# Editing a nanobody against the ribonuclease VapC

The target was the bacterial ribonuclease VapC: MLAIDTNLIVRYLTGDHPQQSQRARVLIDGQPVFVAKTVMLEVEWVLRSAYEHDPADVRRALRAFAGLPSVTIEDGSVVAAALDLAERGMDFADALHLCTSAHCEGFASFDRRFVTTAKAAGYQHVREA

The starting binder was this nanobody: EVQLLESGGGEVQPGGSLRLSCAASGFAPSKYTMSWYRQAPGKQREWVSTIAGKENTNYAESVKGRFTISRDNAKNTLYLQMSSLRAEDTAVYYCAKRNYGLSPLFGGGDLYWGQGTLVTVKP

The predicted pose of the binder on its target:
């Protein structure tokens, strides 16, 4: 499998540079590719912050990308769970941090809204620090 | 229904400036990658510039520093400000919309095209 970086995925999803976007398409569609969790995190942030795409549109694009037959996501079920939490209003980075830490006895945060949201979604081991 | 209507073309002297407009309807332009392409007589259509998201822009090397793409989302209008025009910039300029928004379901060359507007830079 070929590991791919953030910018290659951004070009693929946005199509905003015809030469580079077409090259990304050839690579991603034409062979098995691997995407780290941290790359998925960065792609979400770039599309939401640098491109100012609506968070719902970004999540939809990431789900569709992760579902491609050529794409393998590191800990894909964890990333999927994080996208589900983000759809309920949690910041995607927070959601991924929480879902990646499911094996831990607890998760502490100073952010009261995060703690409330996580508990409402069934993550009872989250606590205010 | 998606519609793209270009305007602002005309004749200009070398070194001159023009501003092209593309009025968009039937979709939210901010959700799509929008582009300008051009086709000179006897040549293939070539990419000029893109704008994605709010202000993420890319340019073909032949126009960098001379052309500026922009978008007014309140007016659903895409612009191409052209300056330092040269005879080789003579072409029909097309506004284009990427078929899908932010999506891996992009059909490579599937763009919605406007009718074009002619720019003539005199020799």
């Amino acid at each position: 499998m070929l590991a791919i970086d953030t910018n290659l995925i951004v070009r693929y999803l946005t199509g905003d540079h015809p030469q580079q976007s077409q090259r990304a398409r050839v690579l991603i569609d034409g062979q098995p590719v691997f995407v780290a969790k941290t790359v998925m995190l960065e792609v979400e942030w770039v599309l939401r912050s640098a491109y100012e795409h609506d968070p719902a549109d970004v999540r939809r694009a990431l789900r569709a990308f992760a579902g491609l037959p050529s794409v393998t996501i590191e800990d894909g079920s964890v990333v999927a769970a994080a996208l589900d939490l983000a759809e309920r209003g949690m910041d995607f980075a927070d959601a991924l941090h929480l879902c990646t830490s499911a094996h831990c006895e607890g998760f502490a945060s100073f952010d009261r809204r995060f703690v409330t949201t996580a508990k409402a979604a069934g993550y009872q081991h989250v606590r205010e620090a | 229904e998606v519609q793209l209507l270009e305007s602002g073309g005309g004749e200009v002297q070398p070194g001159g400036s023009l501003r092209l407009s593309c009025a968009a309807s039937g979709f939210a332009p901010s959700k799509y990658t929008m582009s300008w392409y051009r086709q000179a007589p006897g040549k293939q259509r070539e990419w000029v510039s893109t704008i994605a998201g709010k202000e993420n822009t890319n340019y073909a090397e032949s126009v960098k520093g001379r052309f500026t793409i922009s978008r007014d989302n309140a007016k659903n209008t895409l612009y191409l400000q052209m300056s330092s025009l040269r005879a080789e910039d003579t072409a029909v300029y097309y506004c284009a919309k990427r078929n899908y928004g932010l999506s891996p379901l992009f059909g490579g060359g599937d763009l919605y095209w406007g009718q074009g507007t002619l720019v003539t830079v005199k020799p």

The site spanned VapC residues 11–25, a helix end and loop around A50–D54, and a largely hydrophobic stretch running from A61 to L68. The nanobody's CDR2 loop lay against target D16 and Y51, while CDR3 reached across target L13. Numbering is sequential along each chain rather than by an antibody scheme.

All structures and binding outcomes here were predicted by a model, not measured.

## Step 1: N56T + R98S + G107R

N56T + R98S + G107R was predicted to weaken binding. In CDR3, R98 had hydrogen-bonded to the backbone of target L13 and rested against T14, whereas the short serine made no lasting contact. Neither did R107. T56 found the backbone of target A50, but the binder's T33 and N58 each lost a hydrogen bond. The starting design remained the current lead.

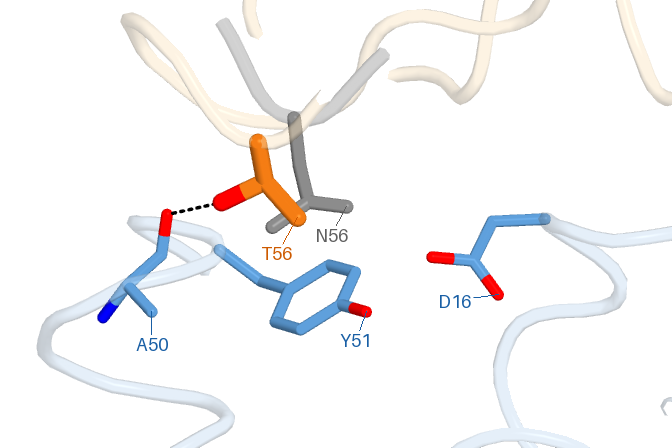
N56T beside target D16, A50 and Y51, with the old side chain in gray, the new one in orange and target residues in blue. Here and below, any dashes link polar atoms that lie close in one sampled model; some don't hold up in repeat predictions, and the text doesn't count them.

## Step 2: S30G + N58G + L102G

With S30G + N58G + L102G, predicted binding was far weaker, and the nanobody could not be placed reliably. N58 had hydrogen-bonded to target D16, and L102 had nestled among target L13, L47, V58 and A61. Glycine can replace neither side chain, and probably left that hydrophobic pocket empty.

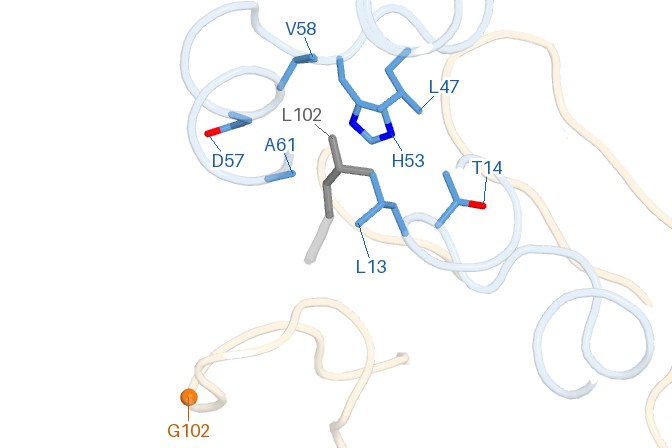
L102G, laid onto the earlier pose, among target L13, L47, V58 and A61.

## Step 3: T50N + N56P + R98A

The calculation strongly disfavored T50N + N56P + R98A and gave no dependable complex. The edits removed the side chains that bonded to target Y51 and the L13 backbone, along with the threonine lying against target D16. Proline may also have distorted CDR2.

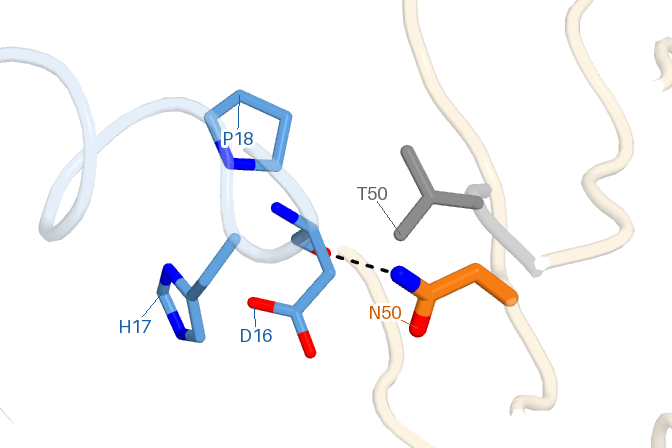
T50N near target D16, H17 and P18.

## Step 4: R98L + F106W

Predicted binding was weaker for R98L + F106W. The tryptophan gained contact with target G15 and S21, but L98 only grazed the surface and lost the hydrogen bond to target L13. Exposed backbone carbonyls plausibly suit arginine's hydrogen-bond donors better than a hydrocarbon.

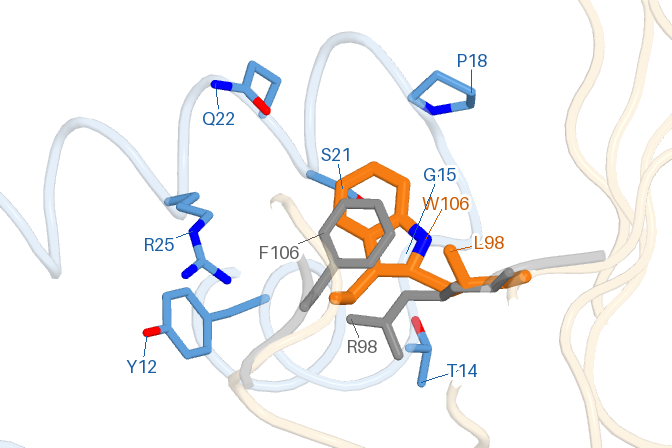
F106W and R98L with target T14, G15, S21 and R25.

## Step 5: K54R + N58H + G101M

K54R + N58H + G101M was favored by the calculation and became the current lead. R54 preserved the salt bridge to target E52. H58 kept a hydrogen bond to target D16 and lay against both D16 and H17, while M101 merely brushed the target. Histidine's pairing of a donor with a flat ring may have helped, though no edit was tested alone.

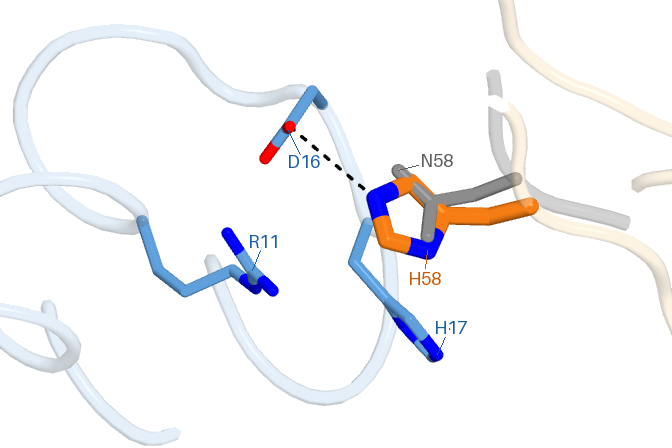
N58H beside target R11, D16 and H17.

## Step 6: G53S + N56V

G53S + N56V was predicted to strengthen binding, and both edits were carried forward. In the current lead, N56 had bonded to the backbone of target A50. S53 took over that role and also leaned on target Y51 and E52, which glycine had scarcely reached. V56 settled against target A50 and Y51, so the pair seemed to divide the polar and nonpolar work.

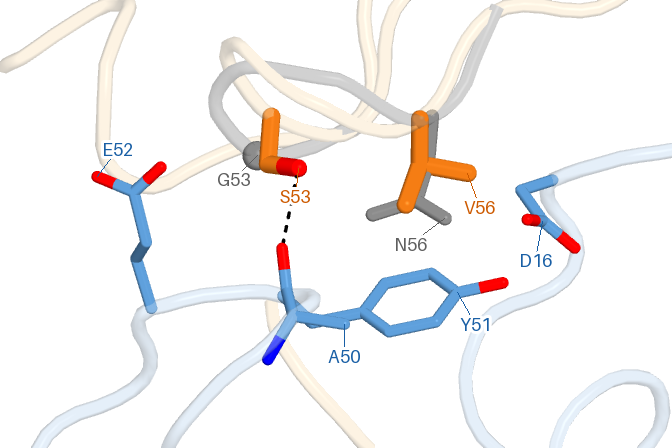
N56V and G53S around target A50, Y51 and E52.

## Step 7: A52Y + F106N

The calculation disfavored A52Y + F106N. Y52 touched more of the target than alanine had and hydrogen-bonded to its H53. However, position 106 let go of target G15 and R25, binder K31 lost its salt bridge to target D54, and contacts with target D16 thinned. The bulky ring may have displaced its neighbors.

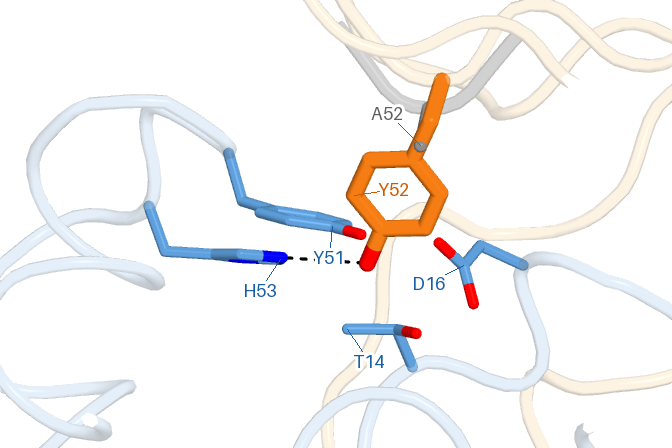
A52Y among target T14, D16, Y51 and H53.

## Step 8: R54N + M101Y + L102F

Predicted binding was much weaker after R54N + M101Y + L102F, and no trustworthy arrangement emerged. R54 and M101 had been only marginally engaged, but L102 had filled the pocket between target L13 and A61. Adjacent aromatic rings may have been too bulky there.

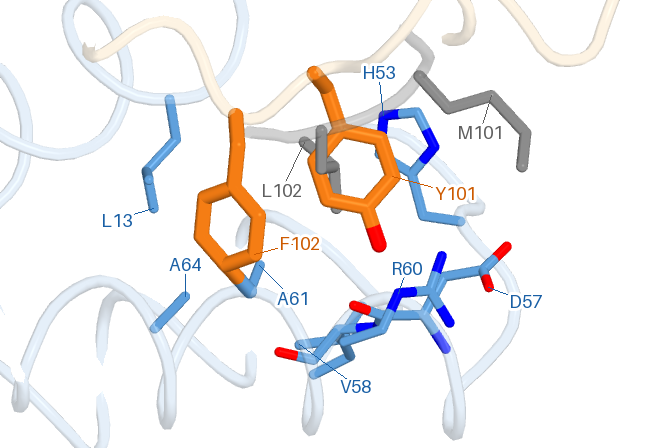
L102F and M101Y near target L13, H53, D57 and A61.

## Step 9: S53D + M101Q + F106Y

S53D + M101Q + F106Y was predicted to weaken binding sharply, leaving the binder's position uncertain. S53 had sat against target E52 while bonding to the A50 backbone, so a negatively charged aspartate may have been repelled. The CDR3 edits could also have contributed.

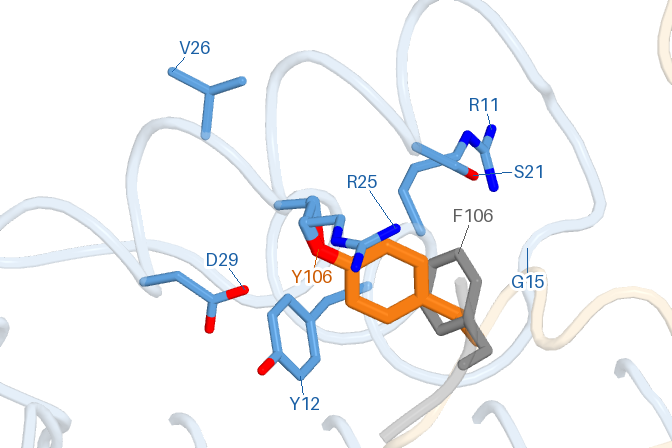
F106Y near target Y12, G15, S21 and R25.

## Step 10: T50H + V56T + H58P

T50H + V56T + H58P was heavily disfavored by the calculation, with no convincing fit. T50 and H58 had both hydrogen-bonded to target D16. Proline has no donor to offer, a histidine at 50 may have crowded the spot, and threonine made the partner of target Y51 more polar.

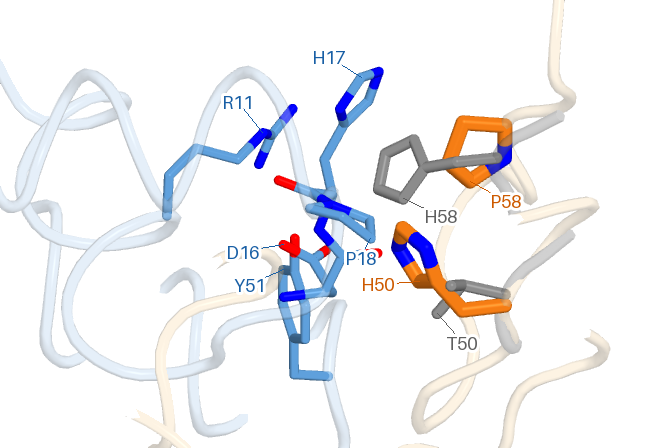
H58P and T50H, laid onto the earlier pose, by target D16, H17 and P18.

## Step 11: Y100S + F106D + G109F

Predicted binding was stronger with Y100S + F106D + G109F, which became the current lead. Position 100 had no stable contact before or after, and D106 gave up target G15 and R25. F109, however, now rested on target Y12 and R25, and binder S103 gained packing against target Y12 and L13. An aromatic ring suits the flat faces of tyrosine and arginine, making F109 a plausible but unproven contributor.

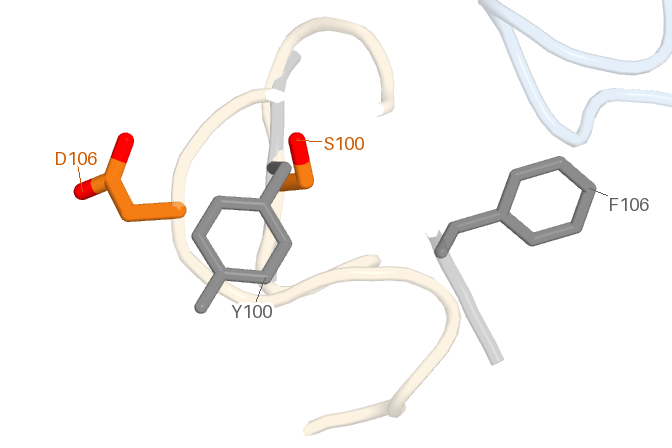
F106D and Y100S, with the old binder laid onto the new pose and no target residue close enough to draw.

## Step 12: S53F + S103R + P104Q

S53F + S103R + P104Q made predicted binding far weaker, and the complex could not be modelled with confidence. P104 had covered hydrophobic target A64, F65 and L68, probably a poor setting for glutamine. Both serines had fitted closely against the target, where large replacements may have lacked room.

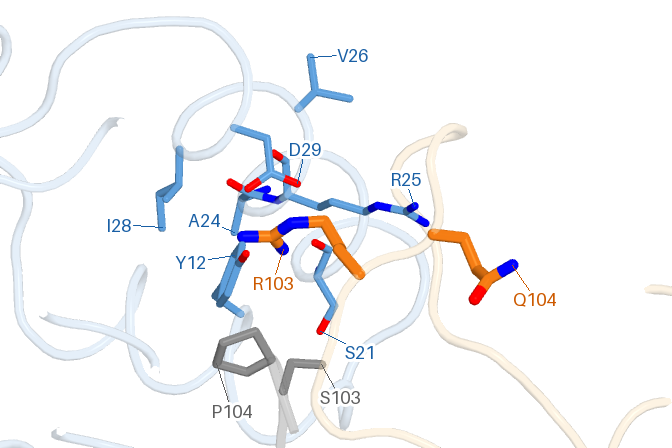
S103R and P104Q, laid onto the earlier pose, with target Y12, S21, R25 and I28.

## Step 13: S53R + S103M

The calculation strongly disfavored S53R + S103M. M103 kept the backbone bond to target L13, and R53 traded the bond to target A50 for the backbones of Y51 and E52. Elsewhere, binder K31, T33 and A52 lost contacts with target D54, D16 and Y51, respectively. That suggests a shifted fit, although the contacts only partly explain so large a drop.

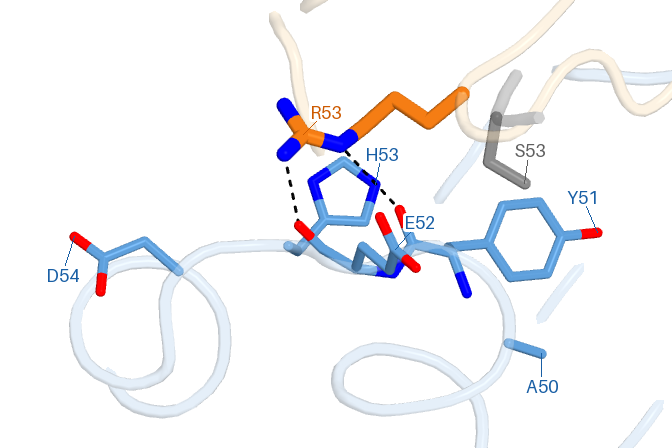
S53R alongside target A50 through D54.

## Step 14: R54K + V56F

R54K + V56F was predicted to weaken binding greatly. The salt bridge to target E52 disappeared, F56 kept target Y51 but not A50, and binder S103 lost its backbone bond to target L13. Since lysine had formed that salt bridge in the starting design, the larger ring at 56 is the likelier cause.

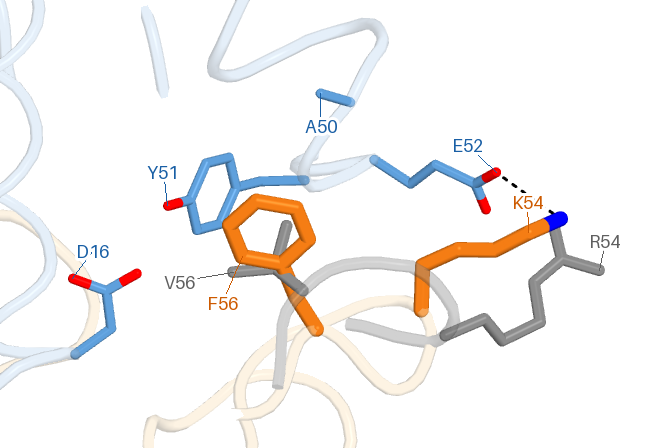
V56F and R54K near target A50, Y51 and E52.

## Step 15: S53R + R98G + S103A

For S53R + R98G + S103A, predicted binding was much weaker, with no reliable placement. R98 had been bonding to the backbones of target Y12 and L13 while lying over T14 and G15. Glycine removed that entire side chain, and arginine at 53 may again have disturbed CDR2.

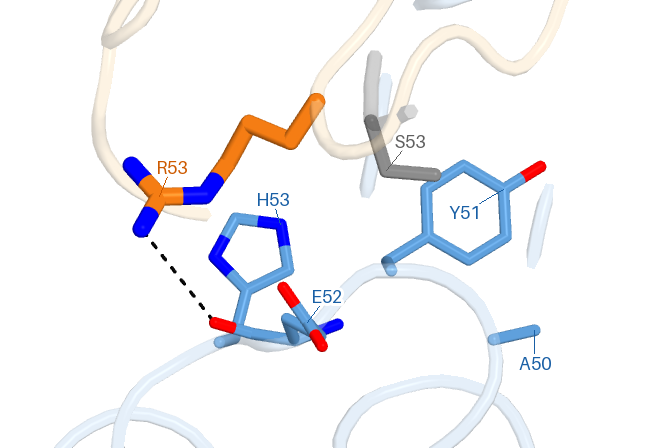
S53R beside target A50, Y51, E52 and H53.

## Step 16: L102Y + P104W

L102Y + P104W was disfavored by the calculation. Y102 added a hydrogen bond to target H53 but left T14, while W104 exchanged target F65 and L68 for Y12 and L13. Binder R98 also moved a hydrogen bond from target L13 to G15. The larger rings apparently reseated CDR3 less comfortably.

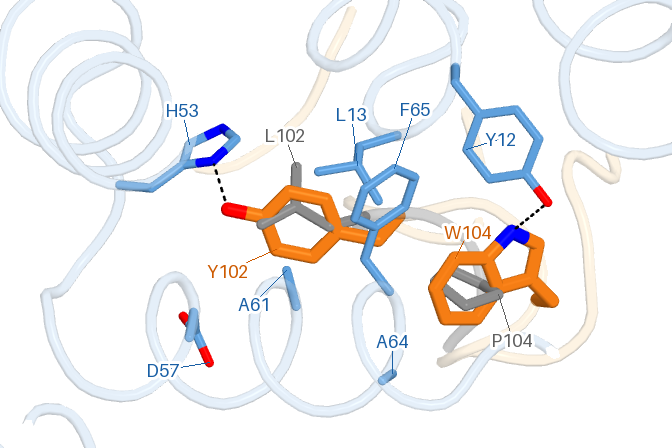
L102Y and P104W among target Y12, L13, H53, A64 and F65.

## The resulting design

The best design came from step 11 and carried G53S + K54R + N56V + N58H + Y100S + G101M + F106D + G109F. Its predicted binding was far stronger than the starting design's, and its interface was modelled with confidence.

Its sequence was: EVQLLESGGGEVQPGGSLRLSCAASGFAPSKYTMSWYRQAPGKQREWVSTIASREVTHYAESVKGRFTISRDNAKNTLYLQMSSLRAEDTAVYYCAKRNSMLSPLDGGFDLYWGQGTLVTVKP

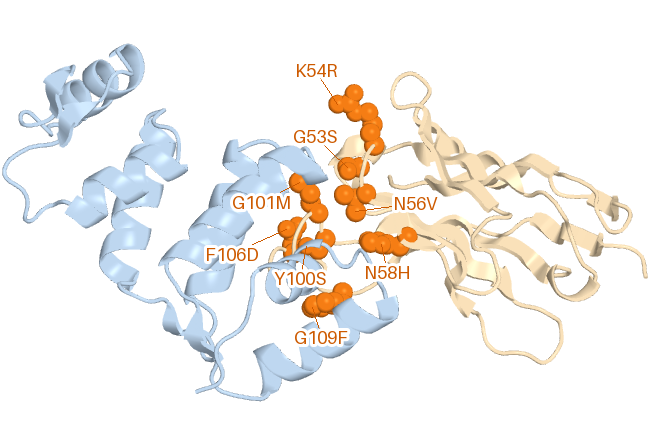
The whole final complex, with the target in pale blue, the binder in pale orange and side chains that differ from the start as orange spheres.

## What VapC wants from a binder

Because edits always came in groups, preferences at single positions are inferences. In CDR3, the predictions favor arginine at 98 to bond with the backbone of target Y12 and L13, leucine at 102 for the hydrophobic pocket, a small serine at 103, and proline at 104 over target A64, F65 and L68. Phenylalanine at 109 extends the interface across target Y12 and R25.

In CDR2, they favor compact residues around target D16 and Y51, namely T50, A52, S53 and V56. These are flanked by a positive charge at 54 for target E52 and histidine at 58 for target D16. CDR1's K31 and T33, never edited, add a salt bridge and a hydrogen bond.

The predictions disfavor designs that shorten R98, put glycine or an aromatic ring at 102, introduce proline at 56 or 58, or place an acid at 53. They also disfavor bulk at 52, 53, 56, 103 and 104, where new contacts repeatedly came with the loss of existing ones.